# Mutating a minibinder against a phage tail fibre protein

The target is a phage tail fibre protein N-terminal domain-containing protein, or possibly one domain of it.

Target sequence: MADQILTITTAYAREQMARARAEGSTLTKVVKMAFGSGGVDTEGKPLPLDGTEQALKAELLQKDISSFEFIAPATIRYVCSLAEAELAGKTINELALIDSAGKLTAIRTMTNKIKDADMEFIFEIDDIY

Starting minibinder: GLRERARKLLEEFREEAENGEEVTLEIEEDDEYVIGIVTVDKPPSPENPPPMSYLRALKIFPRKR

Folding the sequences together gives this model.
């Protein structure tokens, strides 16, 4: 079976970068990570993405990025943590990076990840240019 | 125990591994925590170099409760 796209830089983010290059406009900053429960089909398989997504299918929470780090010249690692009480009892299967304008710059679907109440859950996403 | 709960993080990523992503598990522990760390990477293919995305997911279990 051919691989499906489960992580993608959005068409919005790609257009913004192109306009910044051609027109000198300013790129928005990534400021939040979003978490959701709508990223799988009825059988639990991650939904494929095409980059036109403007929102998670079933957003549970947006939270400020805890930190970022350039791990290579064109790769940024974004870190966001969920405390013990945050999303306790929920299942997470979609993630996104959110910019200062409230738009998605990157999105990922995955199989169900269970958030329990007695643990912290940290996600790190490498945004590759 | 807490180590076993941390190991289950790898099981949660089993289907990602079967979908061709490279998935590894590391468990770290000390007096205060047991931490399961899953790293997910998708190797490039010769025909279609990917837009690559790397994900780490960490479940941190405090020993007190």
């Amino acid at each position: 079976m051919a691989d499906q796209i489960l992580t993608i830089t959005t068409a919005y983010a790609r257009e913004q970068m192109a306009r910044a290059r051609a027109e000198g406009s300013t790129l928005t900053k990534v400021v939040k990570m979003a978490f959701g429960s709508g990223g799988v089909d009825t059988e639990g398989k991650p939904l494929p993405l095409d980059g036109t997504e403007q929102a998670l299918k079933a957003e549970l929470l947006q939270k400020d990025i805890s930190s970022f780090e350039f791990i290579a010249p064109a790769t940024i690692r974004y870190v966001c943590s969920l405390a013990e009480a945050e999303l306790a009892g929920k299942t997470i299967n979609e993630l996104a990076l959110i910019d200062s304008a409230g738009k998605l710059t990157a999105i990922r679907t995955m199989t169900n990840k269970i958030k329990d109440a007695d643990m912290e859950f940290i996600f790190e996403i490498d945004d590759i240019y | 125990g807490l180590r076993e709960r941390a190991r289950k993080l790898l099981e949660e990523f089993r289907e990602e591994a079967e979908n061709g992503e490279e998935v590894t598990l590391e468990i770290e522990e000390d007096d205060e925590y047991v931490i399961g760390i899953v790293t997910v990477d998708k190797p490039p293919s010769p025909e279609n170099p990917p837009p690559m995305s790397y994900l780490r997911a960490l479940k941190i279990f405090p020993r007190k409760r």

All structures and effects described here come from a prediction model and may not reflect real binding.

1. Is it true that mutating the binder's Leu58 to Phe would impair predicted recognition of the target? No, it holds steady. Leu58, in the third strand, packs against the target's Ile122 and Glu124 and forms a backbone hydrogen bond with Ile122. Phe keeps only the Ile122 packing, so the starting design remains the reference.

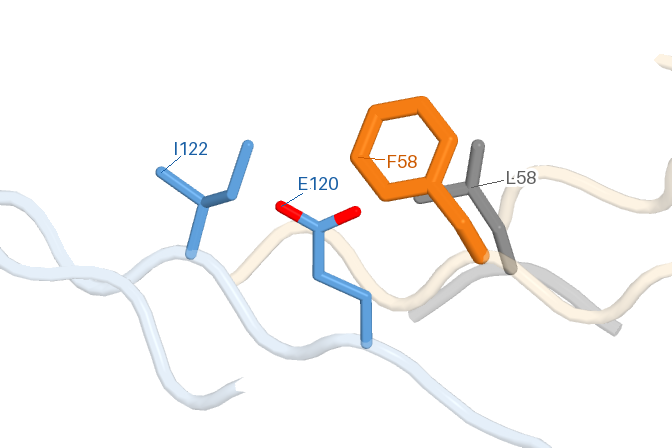
Leu58 to Phe near the target's Glu120 and Ile122, with the old side chain overlaid in gray, the new one in orange and target residues in blue. Here and below, any dashes link polar atoms that lie close in one sampled model; a bond that most other predictions lack is treated as absent in the text.

2. Would the binder be expected to bind better or worse after Met52 to Lys? Far worse, and the model cannot place it with confidence. Met52, early in the same strand, only grazes the target's Asp126 and Ile128. Such light contacts do not explain the drop, though a charge may be unwelcome beside a greasy isoleucine.

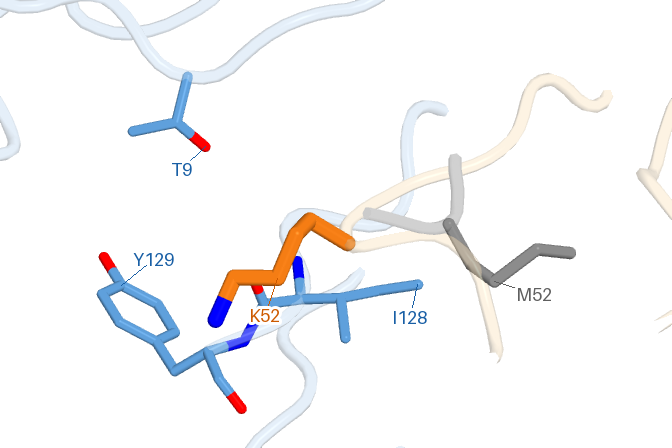
Met52 to Lys, laid onto the earlier pose, near the target's Thr9, Ile128 and Tyr129.

3. Say we change the binder's Arg56 to Asp: does the model show a gain, a loss or no real change? A loss. Although close to the target's positive Arg77, Arg56 makes both a salt bridge and a backbone hydrogen bond with its Glu124. Asp holds no steady contact and the pose changes, plausibly because two acids now repel.

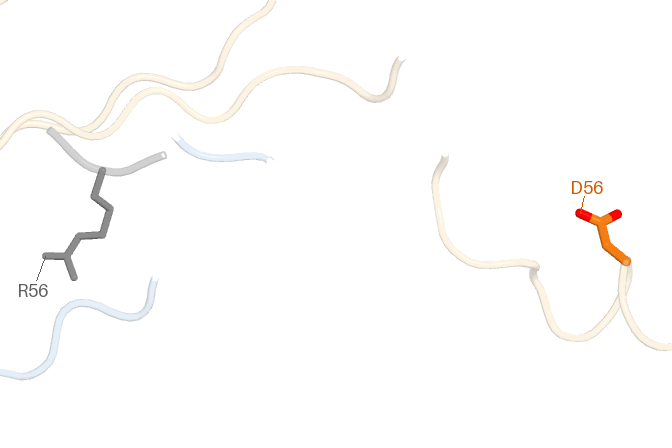
Arg56 to Asp, with the old binder laid onto the new pose and no target residue close enough to draw.

4. Does predicted binding go down after Pro62 to Ile? No, it rises sharply, and this variant becomes the reference. Pro62, late in the third strand, merely brushes the target's Glu84, Asp118 and Met119, whereas Ile packs against Met119. Farther away, the binder's Pro44 and Pro50 reach the target's Ile128 and Tyr129. Proline lacks a backbone NH and disrupts strands, so Ile probably helps the backbone as well as adding nonpolar contact.

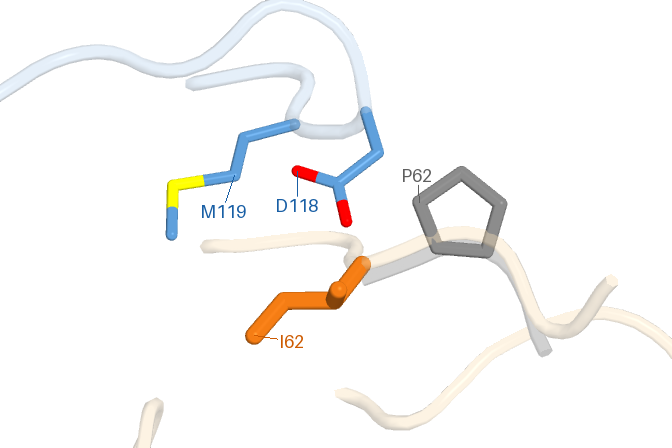
Pro62 to Ile near the target's Asp118 and Met119, with the old binder laid onto the new pose.

5. Which word fits the modelled binding of the Leu55 to Glu variant, stronger or weaker? Weaker, by a wide margin. From the middle of the strand, Leu55 packs against the target's Leu95, Arg108 and Phe123. Glu gains a salt bridge with Arg108 but loses the other two partners, suggesting that an ion pair cannot pay for putting charge on this largely nonpolar patch.

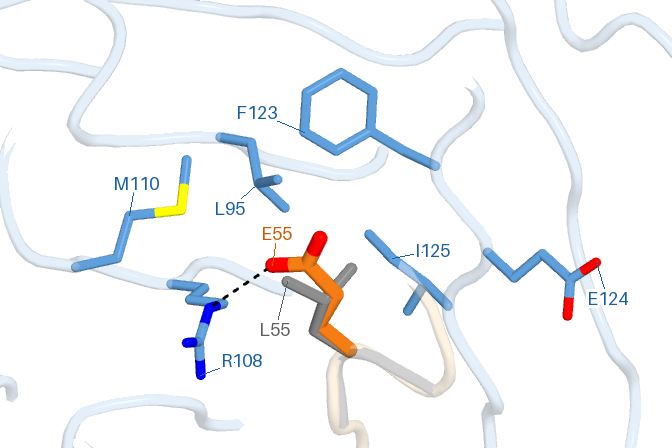
Leu55 to Glu among the target's Leu95, Arg108, Met110 and Phe123.

6. Does Ser53 to Tyr improve the fit to the target? No, predicted binding worsens. The binder's small Ser53 hydrogen-bonds to the target's Thr9 and Asp127. Tyr still bonds to both and adds packing against Leu97, Ala106, Ile125 and their neighbours. The binder's Pro44 and Pro51 lose their contacts with the target's Ile128 and Arg14, however, so the ring may be too bulky.

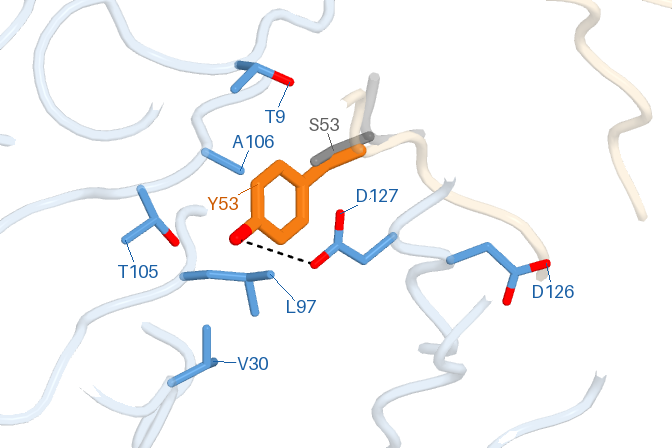
Ser53 to Tyr among the target's Thr9, Leu97, Ala106 and Asp127.

7. Would Arg5 to Lys impair recognition? No, it is predicted to stay level. Arg5, in the binder's first helix, forms salt bridges with the target's Asp116 and Asp118. Lys keeps both and also leans on Met119. Either positive side chain seems to suit this acidic loop, and the reference keeps Arg.

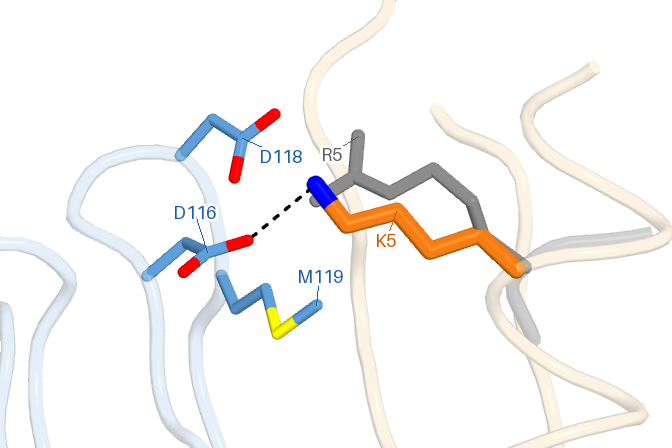
Arg5 to Lys beside the target's Asp116, Asp118 and Met119.

8. Should binding be better or worse with Phe61 changed to Asn? Neither, the prediction is similar, so Phe stays. In the reference, Phe61 pairs its backbone with the target's Glu120 and rests on Ile122. Asn keeps the pairing and trades the packing for another hydrogen bond to Glu120. The binder's Lys59 takes up contact with Ile122, perhaps compensating, but loses its salt bridge with the target's Glu124.

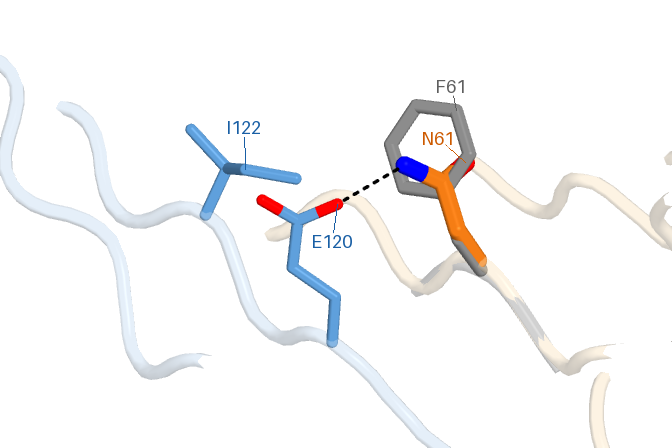
Phe61 to Asn beside the target's Glu120 and Ile122.

9. Suppose we mutate Phe13 to Tyr: is the computed result a gain, a loss or no change? A loss. Phe13, on the binder's helix, packs against the target's Lys113. Tyr keeps that contact and adds one with Arg108, so the contacts offer no clear explanation. The extra hydroxyl may be costly to bury.

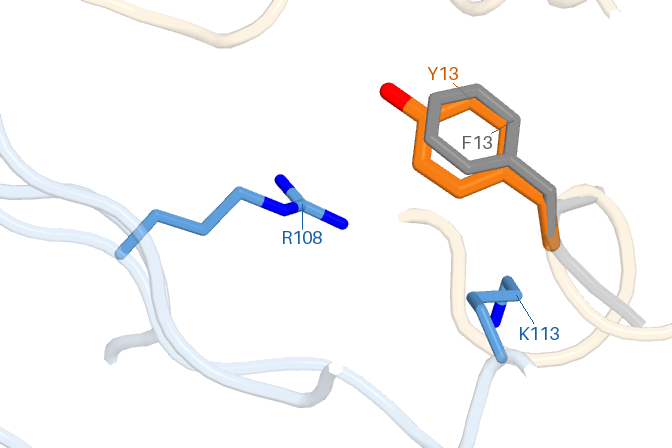
Phe13 to Tyr beside the target's Arg108 and Lys113.

10. Does modelled binding fall after Lys42 to Gly? Yes, it falls. Lys42 sits in a binder loop and only skims the target's Ile128, while Gly makes no lasting contact. So little is lost directly that the cause may lie in the loop, which glycine could make more flexible.

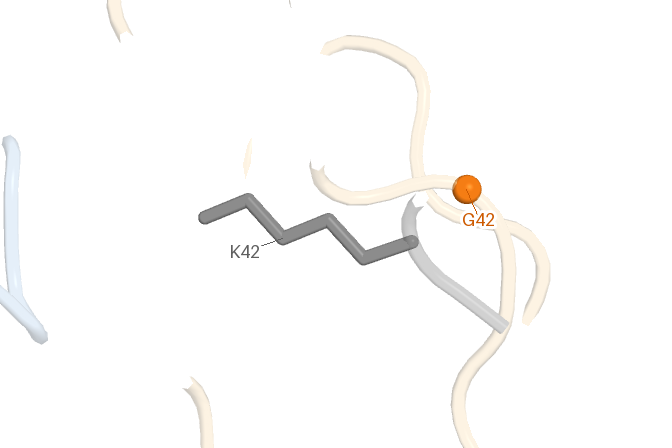
Lys42 to Gly, with no target residue close enough to draw.

11. Is the Met52 to Trp variant predicted to bind more strongly or more weakly? About equally, and the reference stands. Met52 by now pairs its backbone with the target's Ile128 and packs against it, and Trp does the same. Elsewhere, gains such as the binder's Pro51 meeting the target's Tyr129 may be offset by losses such as Leu55 leaving the target's Phe123.

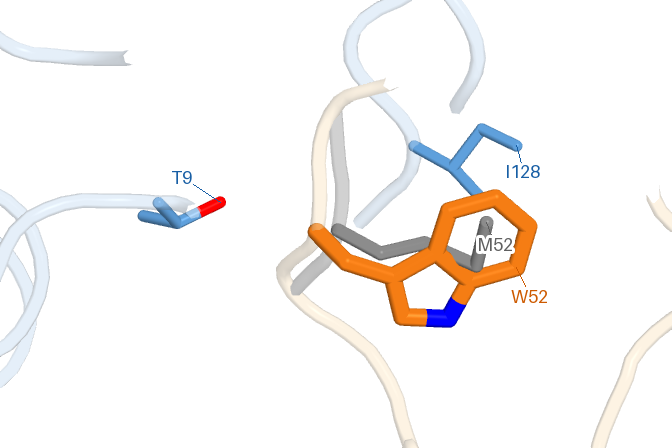
Met52 to Trp near the target's Thr9 and Ile128.

12. Does Leu55 to Arg make the surfaces more complementary? No, predicted binding is far worse. Arg gives up Leu's packing on the target's Leu95, Arg108 and Phe123, forming salt bridges with Glu124 and Asp126 close to the positive Arg77. The binder's Tyr54 also loses its backbone pairing with Asp126. Both charges fare badly at position 55, which points to a need for a nonpolar side chain.

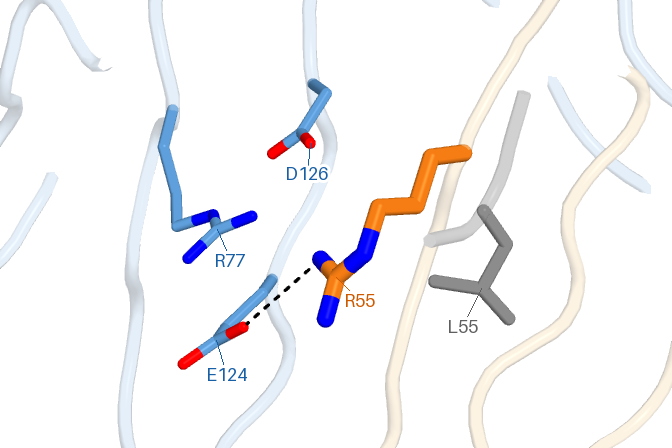
Leu55 to Arg near the target's Arg77, Glu124 and Asp126, with the old binder laid onto the new pose.

13. Is it true that Met52 to Tyr would impair recognition? No, predicted recognition improves, and this variant becomes the reference. Tyr keeps Met's backbone pairing and packing with the target's Ile128. The binder's Phe13, Glu18 and Pro51 gain contacts with the target's Met110, Thr7 and Tyr129, respectively, while Leu55 loses some packing. Trp made nearly the same exchanges without benefit, so the contacts do not explain Tyr's advantage; its smaller ring may simply fit better.

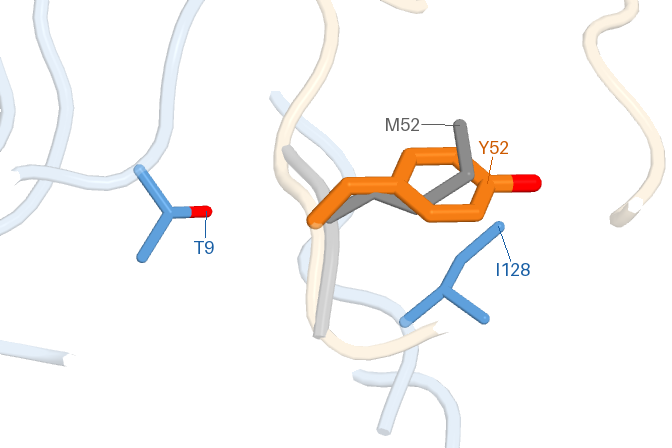
Met52 to Tyr near the target's Thr9 and Ile128.

14. Would Phe61 to Lys leave modelled binding better or worse? Worse. Lys keeps the backbone pairing with the target's Glu120 and the packing on Ile122, and also touches Glu120 without forming a salt bridge. The binder's Lys59 loses its bridge to the target's Glu124, but that also happened with Asn at no cost. Hydrogen bonds lost from the binder's Glu18 and Tyr54 may matter more.

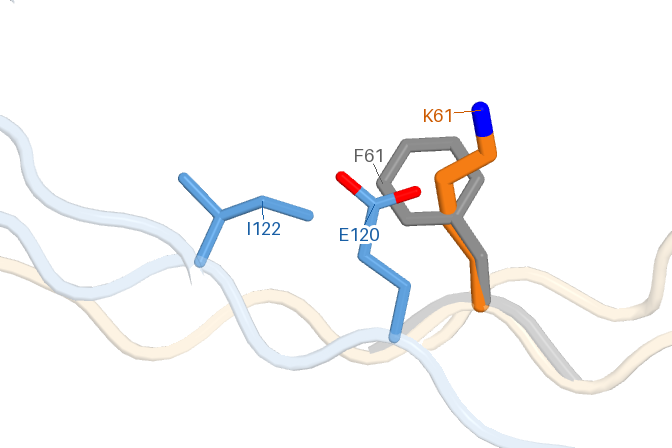
Phe61 to Lys beside the target's Glu120 and Ile122.

15. Say we change Ser53 to Thr: should we expect a gain, a loss or no real change? No real change, so Ser stays. Thr still hydrogen-bonds to the target's Thr9 and Asp127, and adds contact with Ala106. The site appears to have room for an extra methyl group, though not comfortably for Tyr's ring.

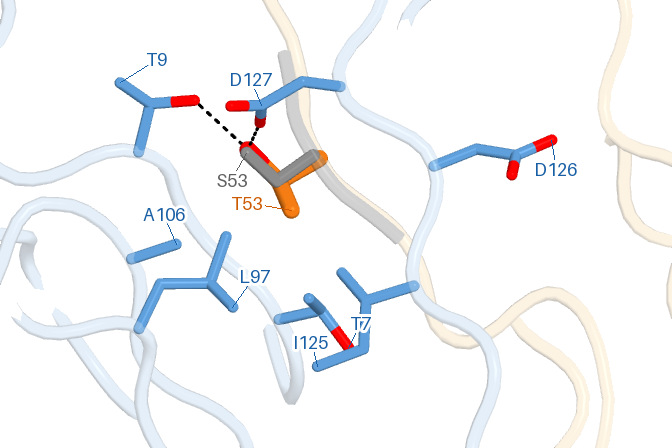
Ser53 to Thr among the target's Thr9, Ala106, Ile125 and Asp127.

16. Does predicted binding drop after Glu12 to Gln? No, it stays level, and the reference is unchanged. Glu12, on the binder's helix, hydrogen-bonds to the target's Thr111 and forms a salt bridge with Lys113. Gln instead bonds to the backbone of Asn112 and packs against Lys113, suggesting that the charge is dispensable.

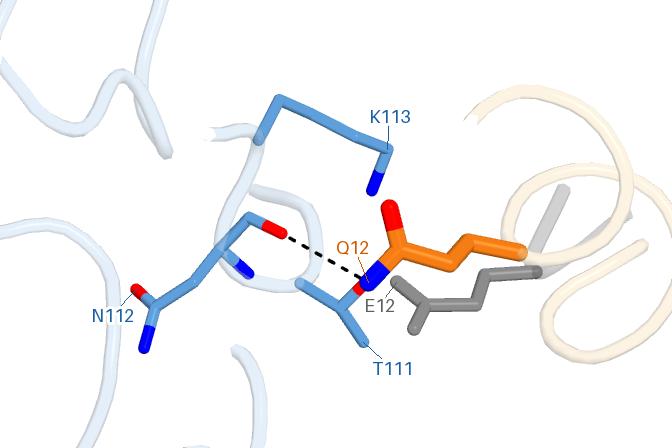
Glu12 to Gln beside the target's Thr111, Asn112 and Lys113.

17. Is computed binding stronger or weaker for the Tyr54 to Lys variant? Weaker. Tyr54 pairs its backbone with the target's Asp126, makes a further hydrogen bond to it, and packs against both Asp126 and Ile128. Lys keeps only the pairing and the Ile128 contact. No salt bridge with Asp126 appears, so the charge seems a poor trade for the ring and its hydroxyl.

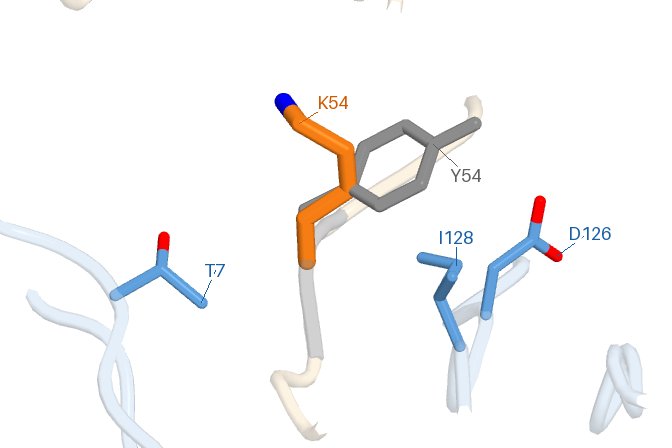
Tyr54 to Lys near the target's Thr7, Asp126 and Ile128.

18. Does Tyr52 to Phe improve the fit at the interface? No, predicted binding is essentially unchanged, and Tyr stays. Both residues pair their backbone with the target's Ile128 and pack against it, which suggests that the ring matters here and the hydroxyl adds little.

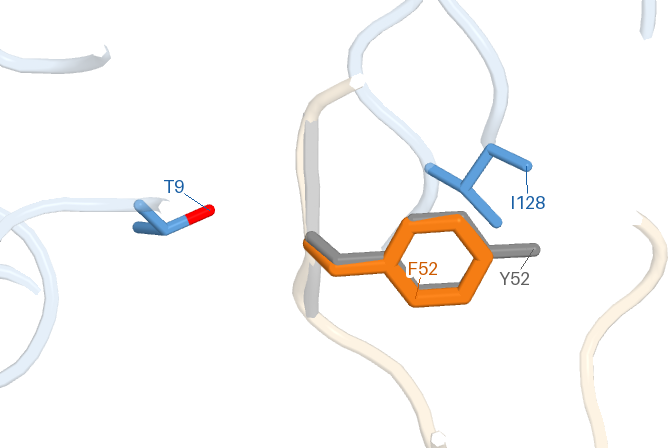
Tyr52 to Phe near the target's Thr9 and Ile128.

The best design carries Pro62 to Ile and Met52 to Tyr. It is predicted to bind far better than the starting design, with a confidently modelled interface.

Final sequence: GLRERARKLLEEFREEAENGEEVTLEIEEDDEYVIGIVTVDKPPSPENPPPYSYLRALKIFIRKR

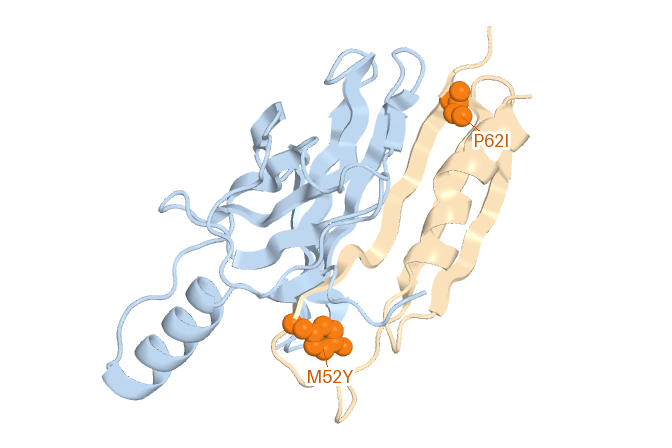
The final complex, with the target in pale blue, the binder in pale orange and the mutated side chains as orange spheres.

For this target, the predictions favor a binder strand, residues 52 to 63, whose backbone pairs along the target from Ile128 to Asp118. On that strand they favor Tyr or Phe at 52, a small hydroxyl side chain at 53, Tyr at 54, nonpolar Leu at 55, Arg at 56 and Ile at 62, against the target's Met119. Position 58 accepted Phe in the starting design, and 61 accepts Phe or Asn.

The binder's helix adds a second contact surface. It is best served by a positive residue at 5, facing the target's Asp116 and Asp118, with Glu or Gln at 12 and Phe at 13 against the target's Lys113. The binder's Glu16, never varied, forms salt bridges with the target's Arg108 and Lys113.

The predictions argue against proline at 62, either charge at 55, Lys at 52, 54 or 61, Asp at 56, Tyr at 13 or 53, and Gly at 42. Above all, they favor preserving strand pairing and nonpolar packing over adding salt bridges.